# Side-chain swaps in a minibinder against a bacterial ABC transporter protein

The target is a bacterial ABC transporter domain-containing protein.

Target sequence: MNFEFKETLLYVENLSVAYDDTIIIKDINLIEKDVVRLDHDCTSQVIAIVGRSGRGKSTFFKALTGLVHPKSGKILIKDFNSTEAAAAKEIKEGDIGFVDQKYTLFRHKTVLQTLKFALRKTDLNESEKEEKIKEYLHKWGLDTCGDKYPNELSGGQRQRTAIIEQLFSSDQFIVMDEPFSGLDVGNIQEVKKSFDLLNTTSEYNTVIFSTHDIELAVELAQTIYVIGYPTINGEKQNYGSIVAKYDLREMGIAWQEYGEEHLKLTKEIINQMMLS

Starting binder sequence: MDDRDRDRREIVDENEKSFMKLVDRLADADDVDYSSLKNVMIRYNDAKDNGRINVKALLDFVEDLLDKNKGIDDELREELQDLYDEYKELLDR

Backbone model:
């Protein structure tokens, strides 16, 4: 194996979320560790959450990012601000970066103003903030966008701006809600490029994304969780939970070109989704 | 009641406009909490897309902003409090 597991990044214990009296997701348990690739300068970890529409993927992400308060359970993440490597803390708003499906941006701010706003909690002075913004705009192909407002950006430019905003304002752990939904082939490649940029921008870039496109999940992710309706005592439930986990690293197919084993896994996951 | 339903819809529409104008001004304030404001915008967009913008939702957004932005300029804080009071009154009817 050319990788090594490190400390726990994300710990979800018996998570349940309801709106009013309607349970949307229940008894979600998940443990994810950091991963270092031994033969690479930059490491990346992509985790996919897959499932049919209405199974609670967006609700799970809102809980992870602090946008929704759980009915029960707890969520812990690594404390990136601690000198103790194994330190963990309970999740709160702003800890995990969130890029919603609409790529929400402050409509009254230019790209430059938005990114400065995202950096305001840092110890950087104004000159240092401007240098960091210039570097990221260049690296992410946004050199000409600094003075543009969100309605003047292409879909891909808007997405990349939203991602950089979250990199500047959160702890290097980004969740993307359906980043491929409704896109044509060309726009899908733009999102894939954004994933590549994320994976090379920082040592601890962990990306979690949701999708109903299983082939894309298998192509991009090292770990795949299936959210579906569990069957208990022969009875299919009406709430979302994790019904399967697939670790492409243990299968020996992570970080590799899509091939025969990936296709076999894709078919297996599709079958799991149809049954849940 | 067409006339009464239209009046309630117009009240919600005007309050939504007032809320969004205040959000824009908060985004320019020196002492605003970035995460609180960004998360309210995301929740607003989600509620809007799902047809769930109502007085209760706007009250919840303003309450969150008041709770997390105690250090903002006195004028902006008063405007937030005024919206909170207005929405609370509308909801209590």
């Amino acid at each position: 194996m050319n990788f090594e597991f490190k400390e726990t990044l994300l710990y979800v214990e018996n998570l349940s979320v309801a709106y009013d009296d309607t349970i949307i997701i229940k008894d979600i348990n998940l443990i994810e560790k950091d991963v270092v690739r031994l033969d690479h300068d930059c490491t990346s970890q992509v985790i996919a959450i897959v499932g049919r529409s209405g199974r609670g993927k967006s609700t799970f992400f809102k809980a992870l990012t602090g946008l929704v308060h759980p009915k029960s359970g707890k969520i812990l993440i690594k404390d990136f601000n601690s000198t103790e490597a194994a330190a963990a803390k309970e999740i709160k708003e702003g800890d995990i970066g969130f890029v919603d499906q609409k790529y929400t941006l402050f409509r009254h701010k230019t790209v430059l103003q938005t990114l400065k706003f995202a950096l305001r909690k840092t110890d950087l002075n104004e000159s240092e903030k401007e240098e960091k913004i210039k570097e990221y705009l260049h690296k992410w192909g946004l050199d000409t966008c600094g003075d543009k407002y969100p309605n003047e950006l292409s879909g891909g430019q808007r997405q990349r701006t939203a991602i950089i905003e979250q990199l500047f304002s959160s702890d290097q752990f980004i969740v993307m809600d359906e980043p491929f939904s409704g896109l044509d082939v060309g726009n899908i490649q733009e999102v894939k490029k954004s994933f590549d940029l994320l994976n090379t921008t920082s040592e601890y870039n962990t990306v979690i994304f949701s999708t109903h496109d299983i082939e894309l999940a298998v192509e991009l992710a090292q770990t795949i969780y299936v959210i579906g309706y569990p069957t208990i005592n022969g009875e299919k439930q009406n709430y979302g939970s994790i019904v399967a986990k697939y670790d492409l690293r243990e299968m020996g197919i992570a970080w590799q070109e899509y091939g025969e084993e990936h296709l076999k896994l894709t078919k297996e996951i599709i079958n799991q989704m149809m049954l849940s | 009641m067409d006339d009464r339903d239209r009046d309630r819809r117009e009240i919600v529409d005007e309050n939504e406009k007032s809320f969004m104008k205040l959000v824009d001004r908060l985004a320019d304030a020196d002492d605003v909490d970035y995460s609180s404001l960004k998360n309210v915008m995301i929740r607003y967009n989600d509620a809007k897309d799902n047809g769930r913008i109502n007085v209760k939702a706007l009250l919840d957004f303003v309450e969150d902003l008041l709770d997390k932005n105690k250090g903002i300029d006195d004028e902006l804080r008063e405007e937030l409090q005024d919206l909170y009071d207005e929405y609370k009154e509308l909801l209590d009817r």

All structures and changes in binding described here are computed, and none has been tested by experiment.

## Round 1

With A27→L and N39→E, the binder's predicted affinity decreases sharply. The leucine reaches target F117, but E39 loses the asparagine's hydrogen bond to target E93 and may be repelled by that acid. Binder D24 also loses its salt bridge to target R107.

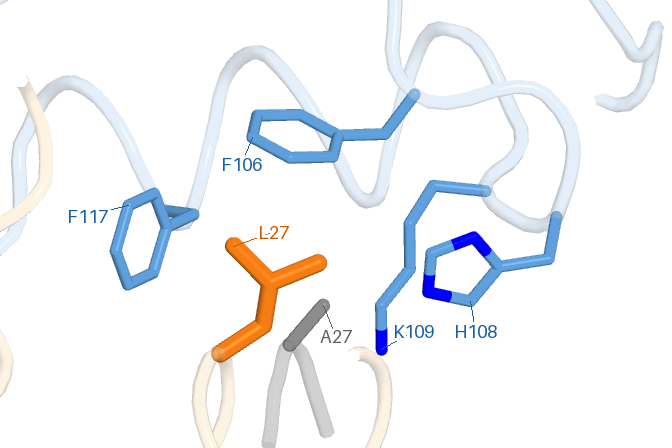
A27→L beside target F106, K109 and F117, with the old side chain gray, the new one orange and target residues blue. Here and below, any dashes link polar atoms that lie close in one sampled model; some don't hold up in repeat predictions, and the text doesn't count them.

## Round 2

Combining M20→Y, K38→V, N39→K and N45→Y is expected to give a much weaker binder. The variant cannot be placed reliably on the target, so its contacts are unknown. One possible cost is that valine cannot reproduce the salt bridge from binder K38 to target E165.

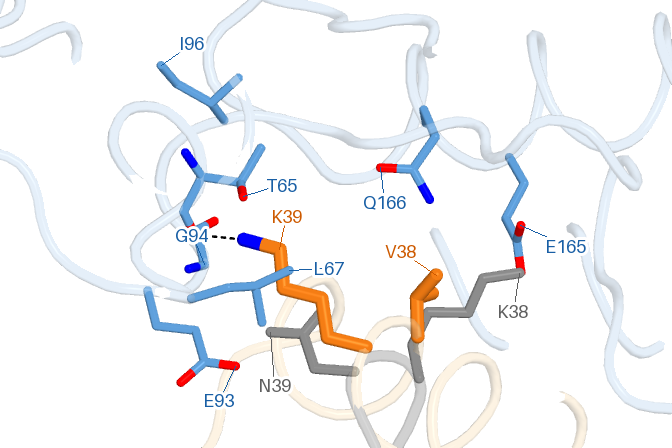
N39→K and K38→V with target L67, E93, E165 and Q166.

## Round 3

After D24→E, D28→S, Y34→L and M41→L, predicted affinity decreases. L34 still lies against target F106, F117 and A118, but lacks the hydroxyl for hydrogen bonds to target E165 and Q166. Positions 24 and 28 also give up salt bridges to target R107 and K109, so several polar losses may add up.

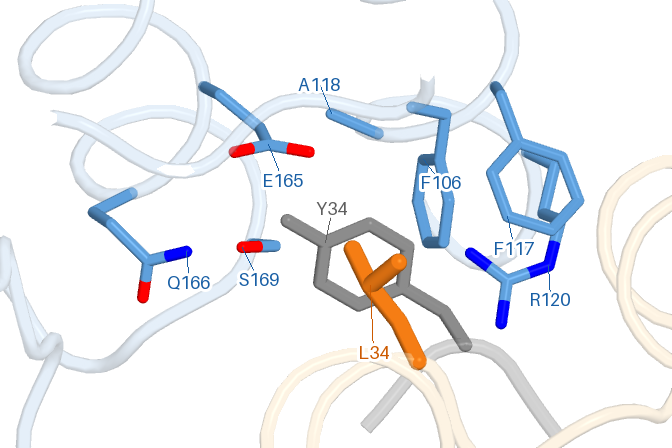
Y34→L among target F106, F117, A118, E165 and Q166.

## Round 4

The variant carrying M20→H and N39→F is expected to be a weaker binder. H20 loses the methionine's contact with target R107. F39 spreads across target T65, L67, E93 and F98 but cannot hydrogen-bond to E93, and the wider packing apparently does not repay the losses.

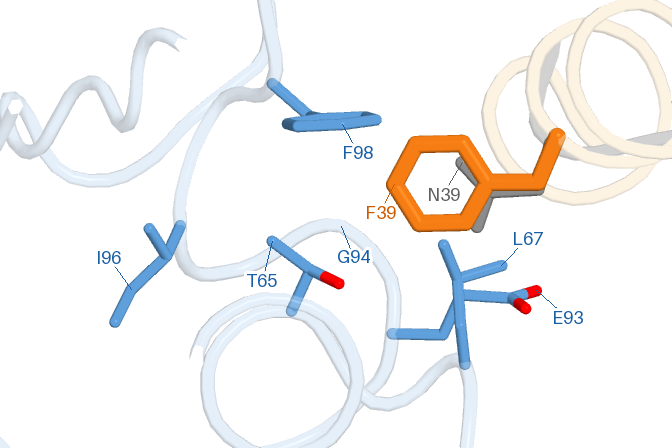
N39→F with target T65, L67, E93 and F98.

## Round 5

Together, D33→A, L37→M, R43→S and D46→L bring a large decrease in predicted affinity. In the parent, L37 meets target F106 and F117, R43 rests on target L67, and D46 pairs with target K62. The new complex is too uncertain to show which change matters.

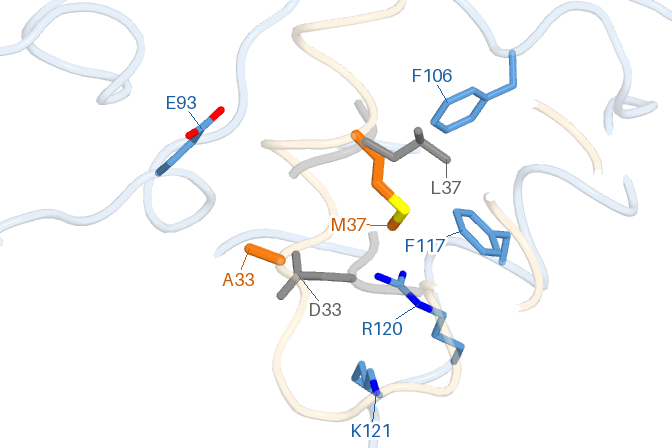
L37→M and D33→A with target F106, F117, R120 and K121.

## Round 6

Swapping D33→T and K38→Q is expected to make a far weaker binder. T33 only grazes target G94. Q38 keeps the lysine's hydrogen bond to the target T104 backbone, but its salt bridge to target E165 becomes a hydrogen bond. That lost charge pairing may contribute, as may rearranged contacts at binder D24 and A27.

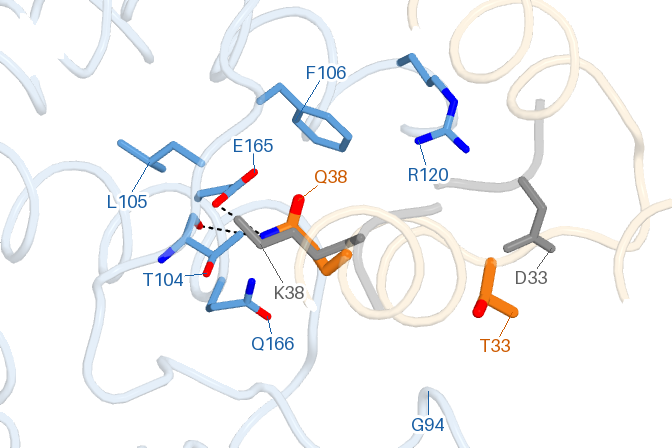
K38→Q and D33→T with target G94, T104, F106 and E165.

## Round 7

With Y34→L, M41→L, I42→A and R43→Y, predicted affinity decreases steeply, leaving the starting design as the parent. L34 again lacks the tyrosine's hydrogen bonds, and the small A42 no longer reaches target F98 or T104. New packing by Y43 on target K62 and F98 seems unable to compensate.

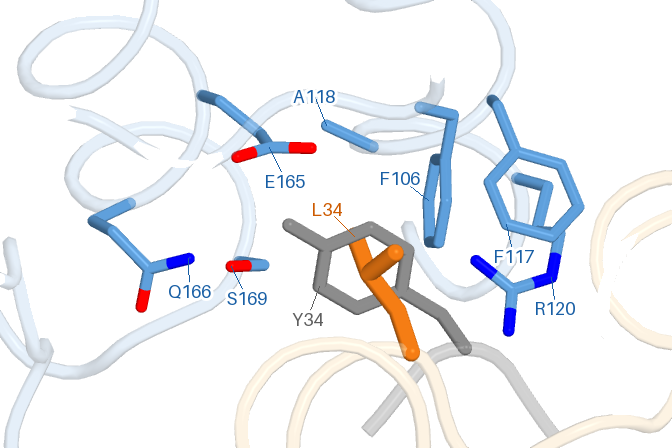
Y34→L with target F117, A118, E165 and S169.

## Round 8

The design with D24→E, S35→H, K38→W and M41→Y is expected to be a stronger binder, and becomes the parent. W38 gives up the salt bridge to target E165 and instead sets its broad ring against target F98, F106 and Q166. Y41 preserves the methionine's packing on target T104 and F106 while adding a hydrogen bond to the target R107 backbone.

Where serine hardly met the surface, H35 contacts target G94, K121 and S169, bonding to the backbone of the last. E24 retains the salt bridge to target R107 and gains a backbone hydrogen bond with target H108. The larger rings plausibly fill the interface better, although no swap can be credited alone.

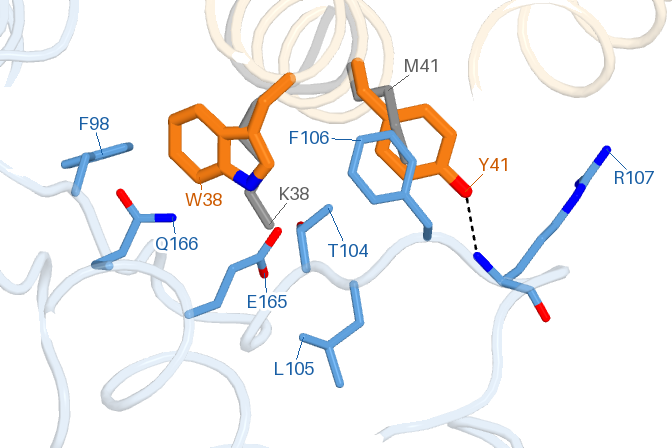
K38→W and M41→Y with target F98, T104, F106, R107 and Q166.

## Round 9

Applied to the new parent, E24→F, Y34→N, L37→F and R43→E greatly decrease predicted affinity. No dependable structure of the complex emerges. Plausibly, F24 forfeits the salt bridge to target R107, and N34 is too small to span target F117 and E165.

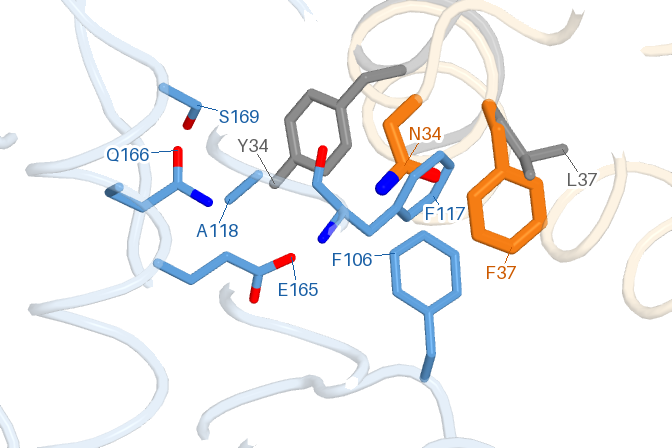
Y34→N and L37→F, overlaid on the parent's pose, with target F106, F117 and E165.

## Round 10

With L37→V and N39→Y, predicted affinity increases, and both swaps pass into the parent. The smaller V37 still touches target F106 and F117. Y39 trades the hydrogen bond to target E93 for bonds to the backbones of target T65 and G94, while its ring covers target T65, G66, L67 and E93. Nearby, binder R43 gains hydrogen bonds to the target backbone at G66 and L67.

Comparison with the phenylalanine of round 4 suggests that this pocket suits a ring tipped with a hydroxyl, though the parents and accompanying swaps differ.

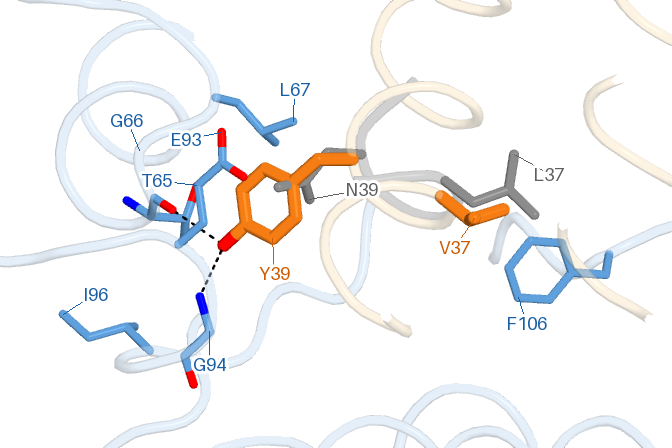
N39→Y and L37→V with target T65, G66, L67, G94 and F106.

## Round 11

The pair M20→L and D46→L leaves predicted affinity about the same, and is not kept. Either residue at position 20 only brushes target R107. L46 loses the salt bridge to target K62, which is perhaps dispensable or offset by new packing of binder I42 on target F98 and D100.

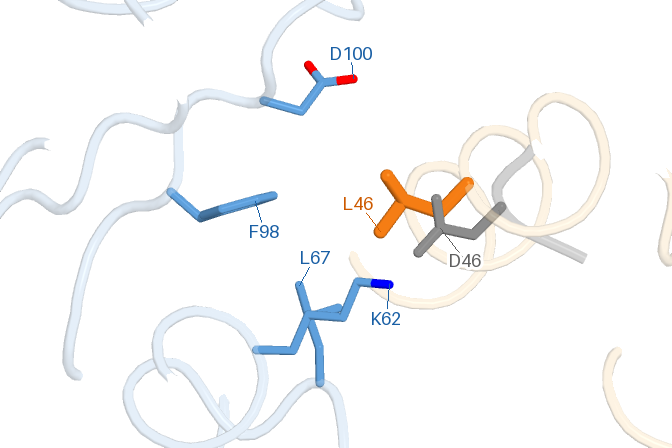
D46→L with target K62, L67, F98 and D100.

## Round 12

After A27→S and D64→H, predicted affinity is essentially unchanged, so the parent stays. S27 adds a hydrogen bond to target H108, and H64 replaces a like-charge approach to target E93 with a hydrogen bond. These gains may be cancelled as binder D28 loses its bond to target H108 and binder R43 its bonds to the target backbone.

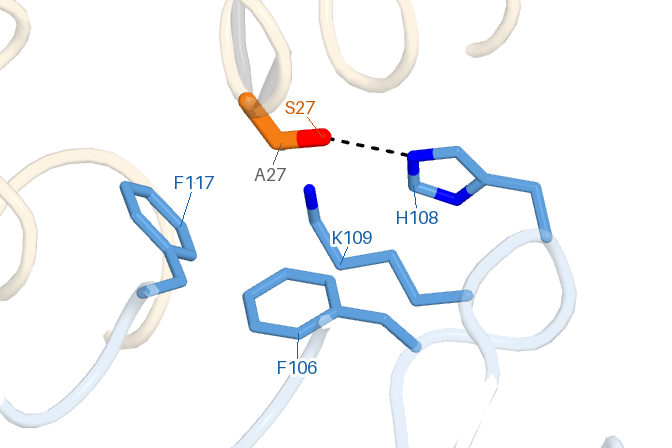
A27→S with target H108, K109 and F117.

## Round 13

Introducing A27→L, D28→Y, Y34→I and Y39→H is expected to yield a much weaker binder. Its position on the target is unresolved, so contacts cannot explain the result. Likely liabilities are the removal of the hydroxyls at positions 34 and 39 and of the acid that pairs with target K109.

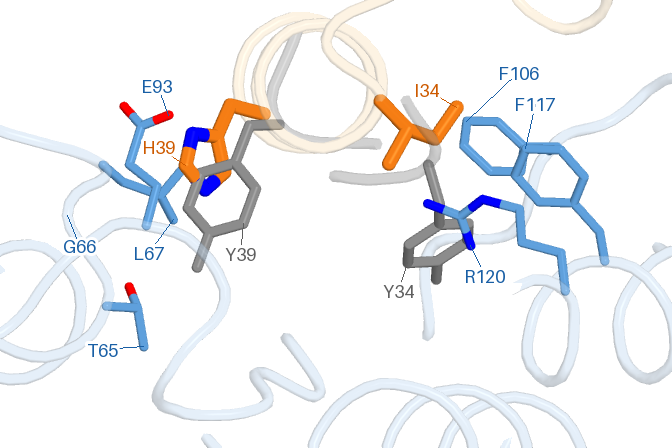
Y39→H and Y34→I with target T65, L67, E93, F106 and F117.

## Round 14

With R4→H, E24→H, Y34→I and Y39→L, predicted affinity again decreases sharply. Position 4 makes no lasting target contact in either form. I34 and L39 keep some packing but lose the tyrosines' hydrogen bonds to target E165, T65 and G94, while H24 loses the salt bridge to target R107. Nonpolar contact alone appears insufficient at these sites.

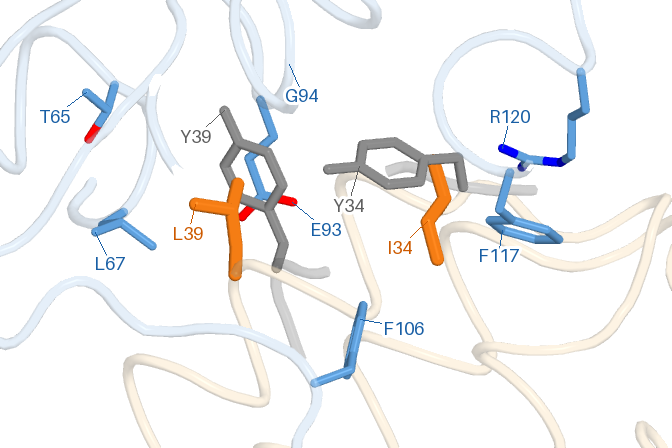
Y39→L and Y34→I with target L67, E93, F106, F117 and R120.

## Round 15

The variant with K21→D and A27→S is expected to bind about as strongly as the parent, and is not adopted. Position 21 does not engage the target. S27 again bonds to target H108 as binder D28 lets go of it, suggesting an exchange of partners with no net gain.

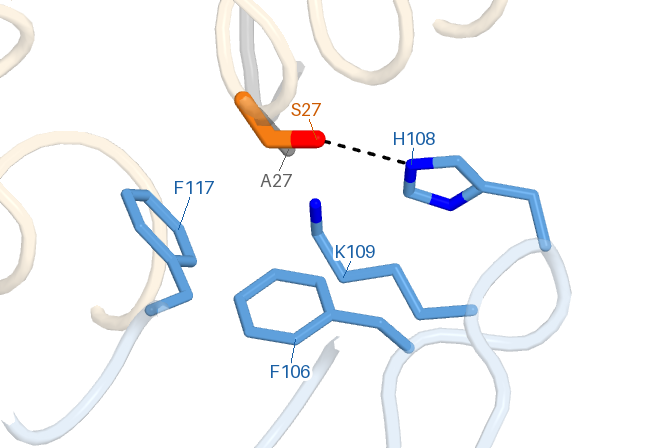
A27→S beside target F106, H108, K109 and F117.

## Round 16

Making V37→I and D46→E has no appreciable effect on predicted affinity, and the parent is retained. Each side chain grows by one carbon and keeps its partners: I37 lies against target F106 and F117, and E46 pairs with target K62.

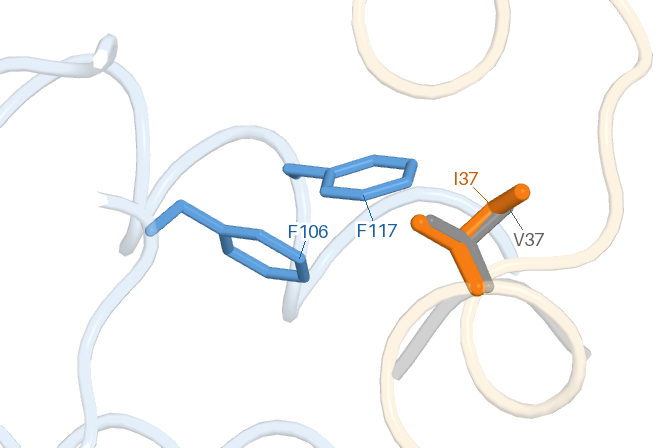
V37→I with target F106 and F117.

## What the target wants from a binder

The best design overall comes from round 10 and carries D24→E, S35→H, L37→V, K38→W, N39→Y and M41→Y. It is expected to be a stronger binder than the starting design, and its interface is modelled with confidence.

Final binder sequence: MDDRDRDRREIVDENEKSFMKLVERLADADDVDYHSVWYVYIRYNDAKDNGRINVKALLDFVEDLLDKNKGIDDELREELQDLYDEYKELLDR

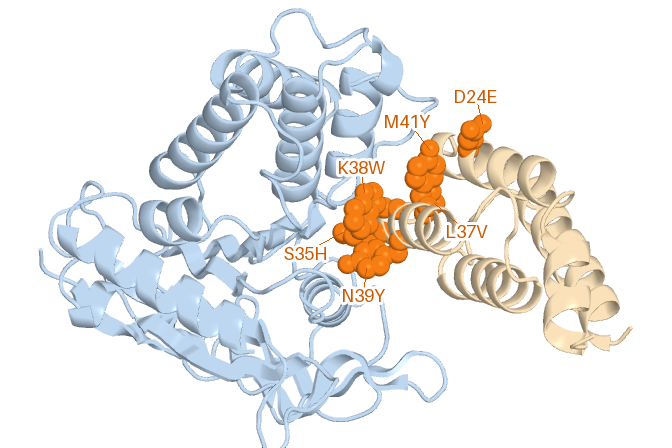
The final complex, with the target pale blue, the binder pale orange and side chains that differ from the start as orange spheres.

The predictions favor an interface centred on the binder's third helix, with rings that mostly combine packing and hydrogen bonding. Y34 spans target F117 and E165, while H35, Y39 and Y41 each bond to the target backbone. W38 covers target F98 and F106, and either valine or isoleucine suits position 37. On the second helix, acids at positions 24 and 28 complement target R107 and K109, and position 27 accommodates a small alanine or serine. Positions 20, 21, 46 and 64 tolerate some change.

The predictions disfavor replacing either Y34 or Y39, since every variant that does so is expected to bind more weakly. Leucine at position 27, an acid at 39 and alanine at 42 also look best avoided. Because swaps always come in groups, these preferences for individual positions remain inferences.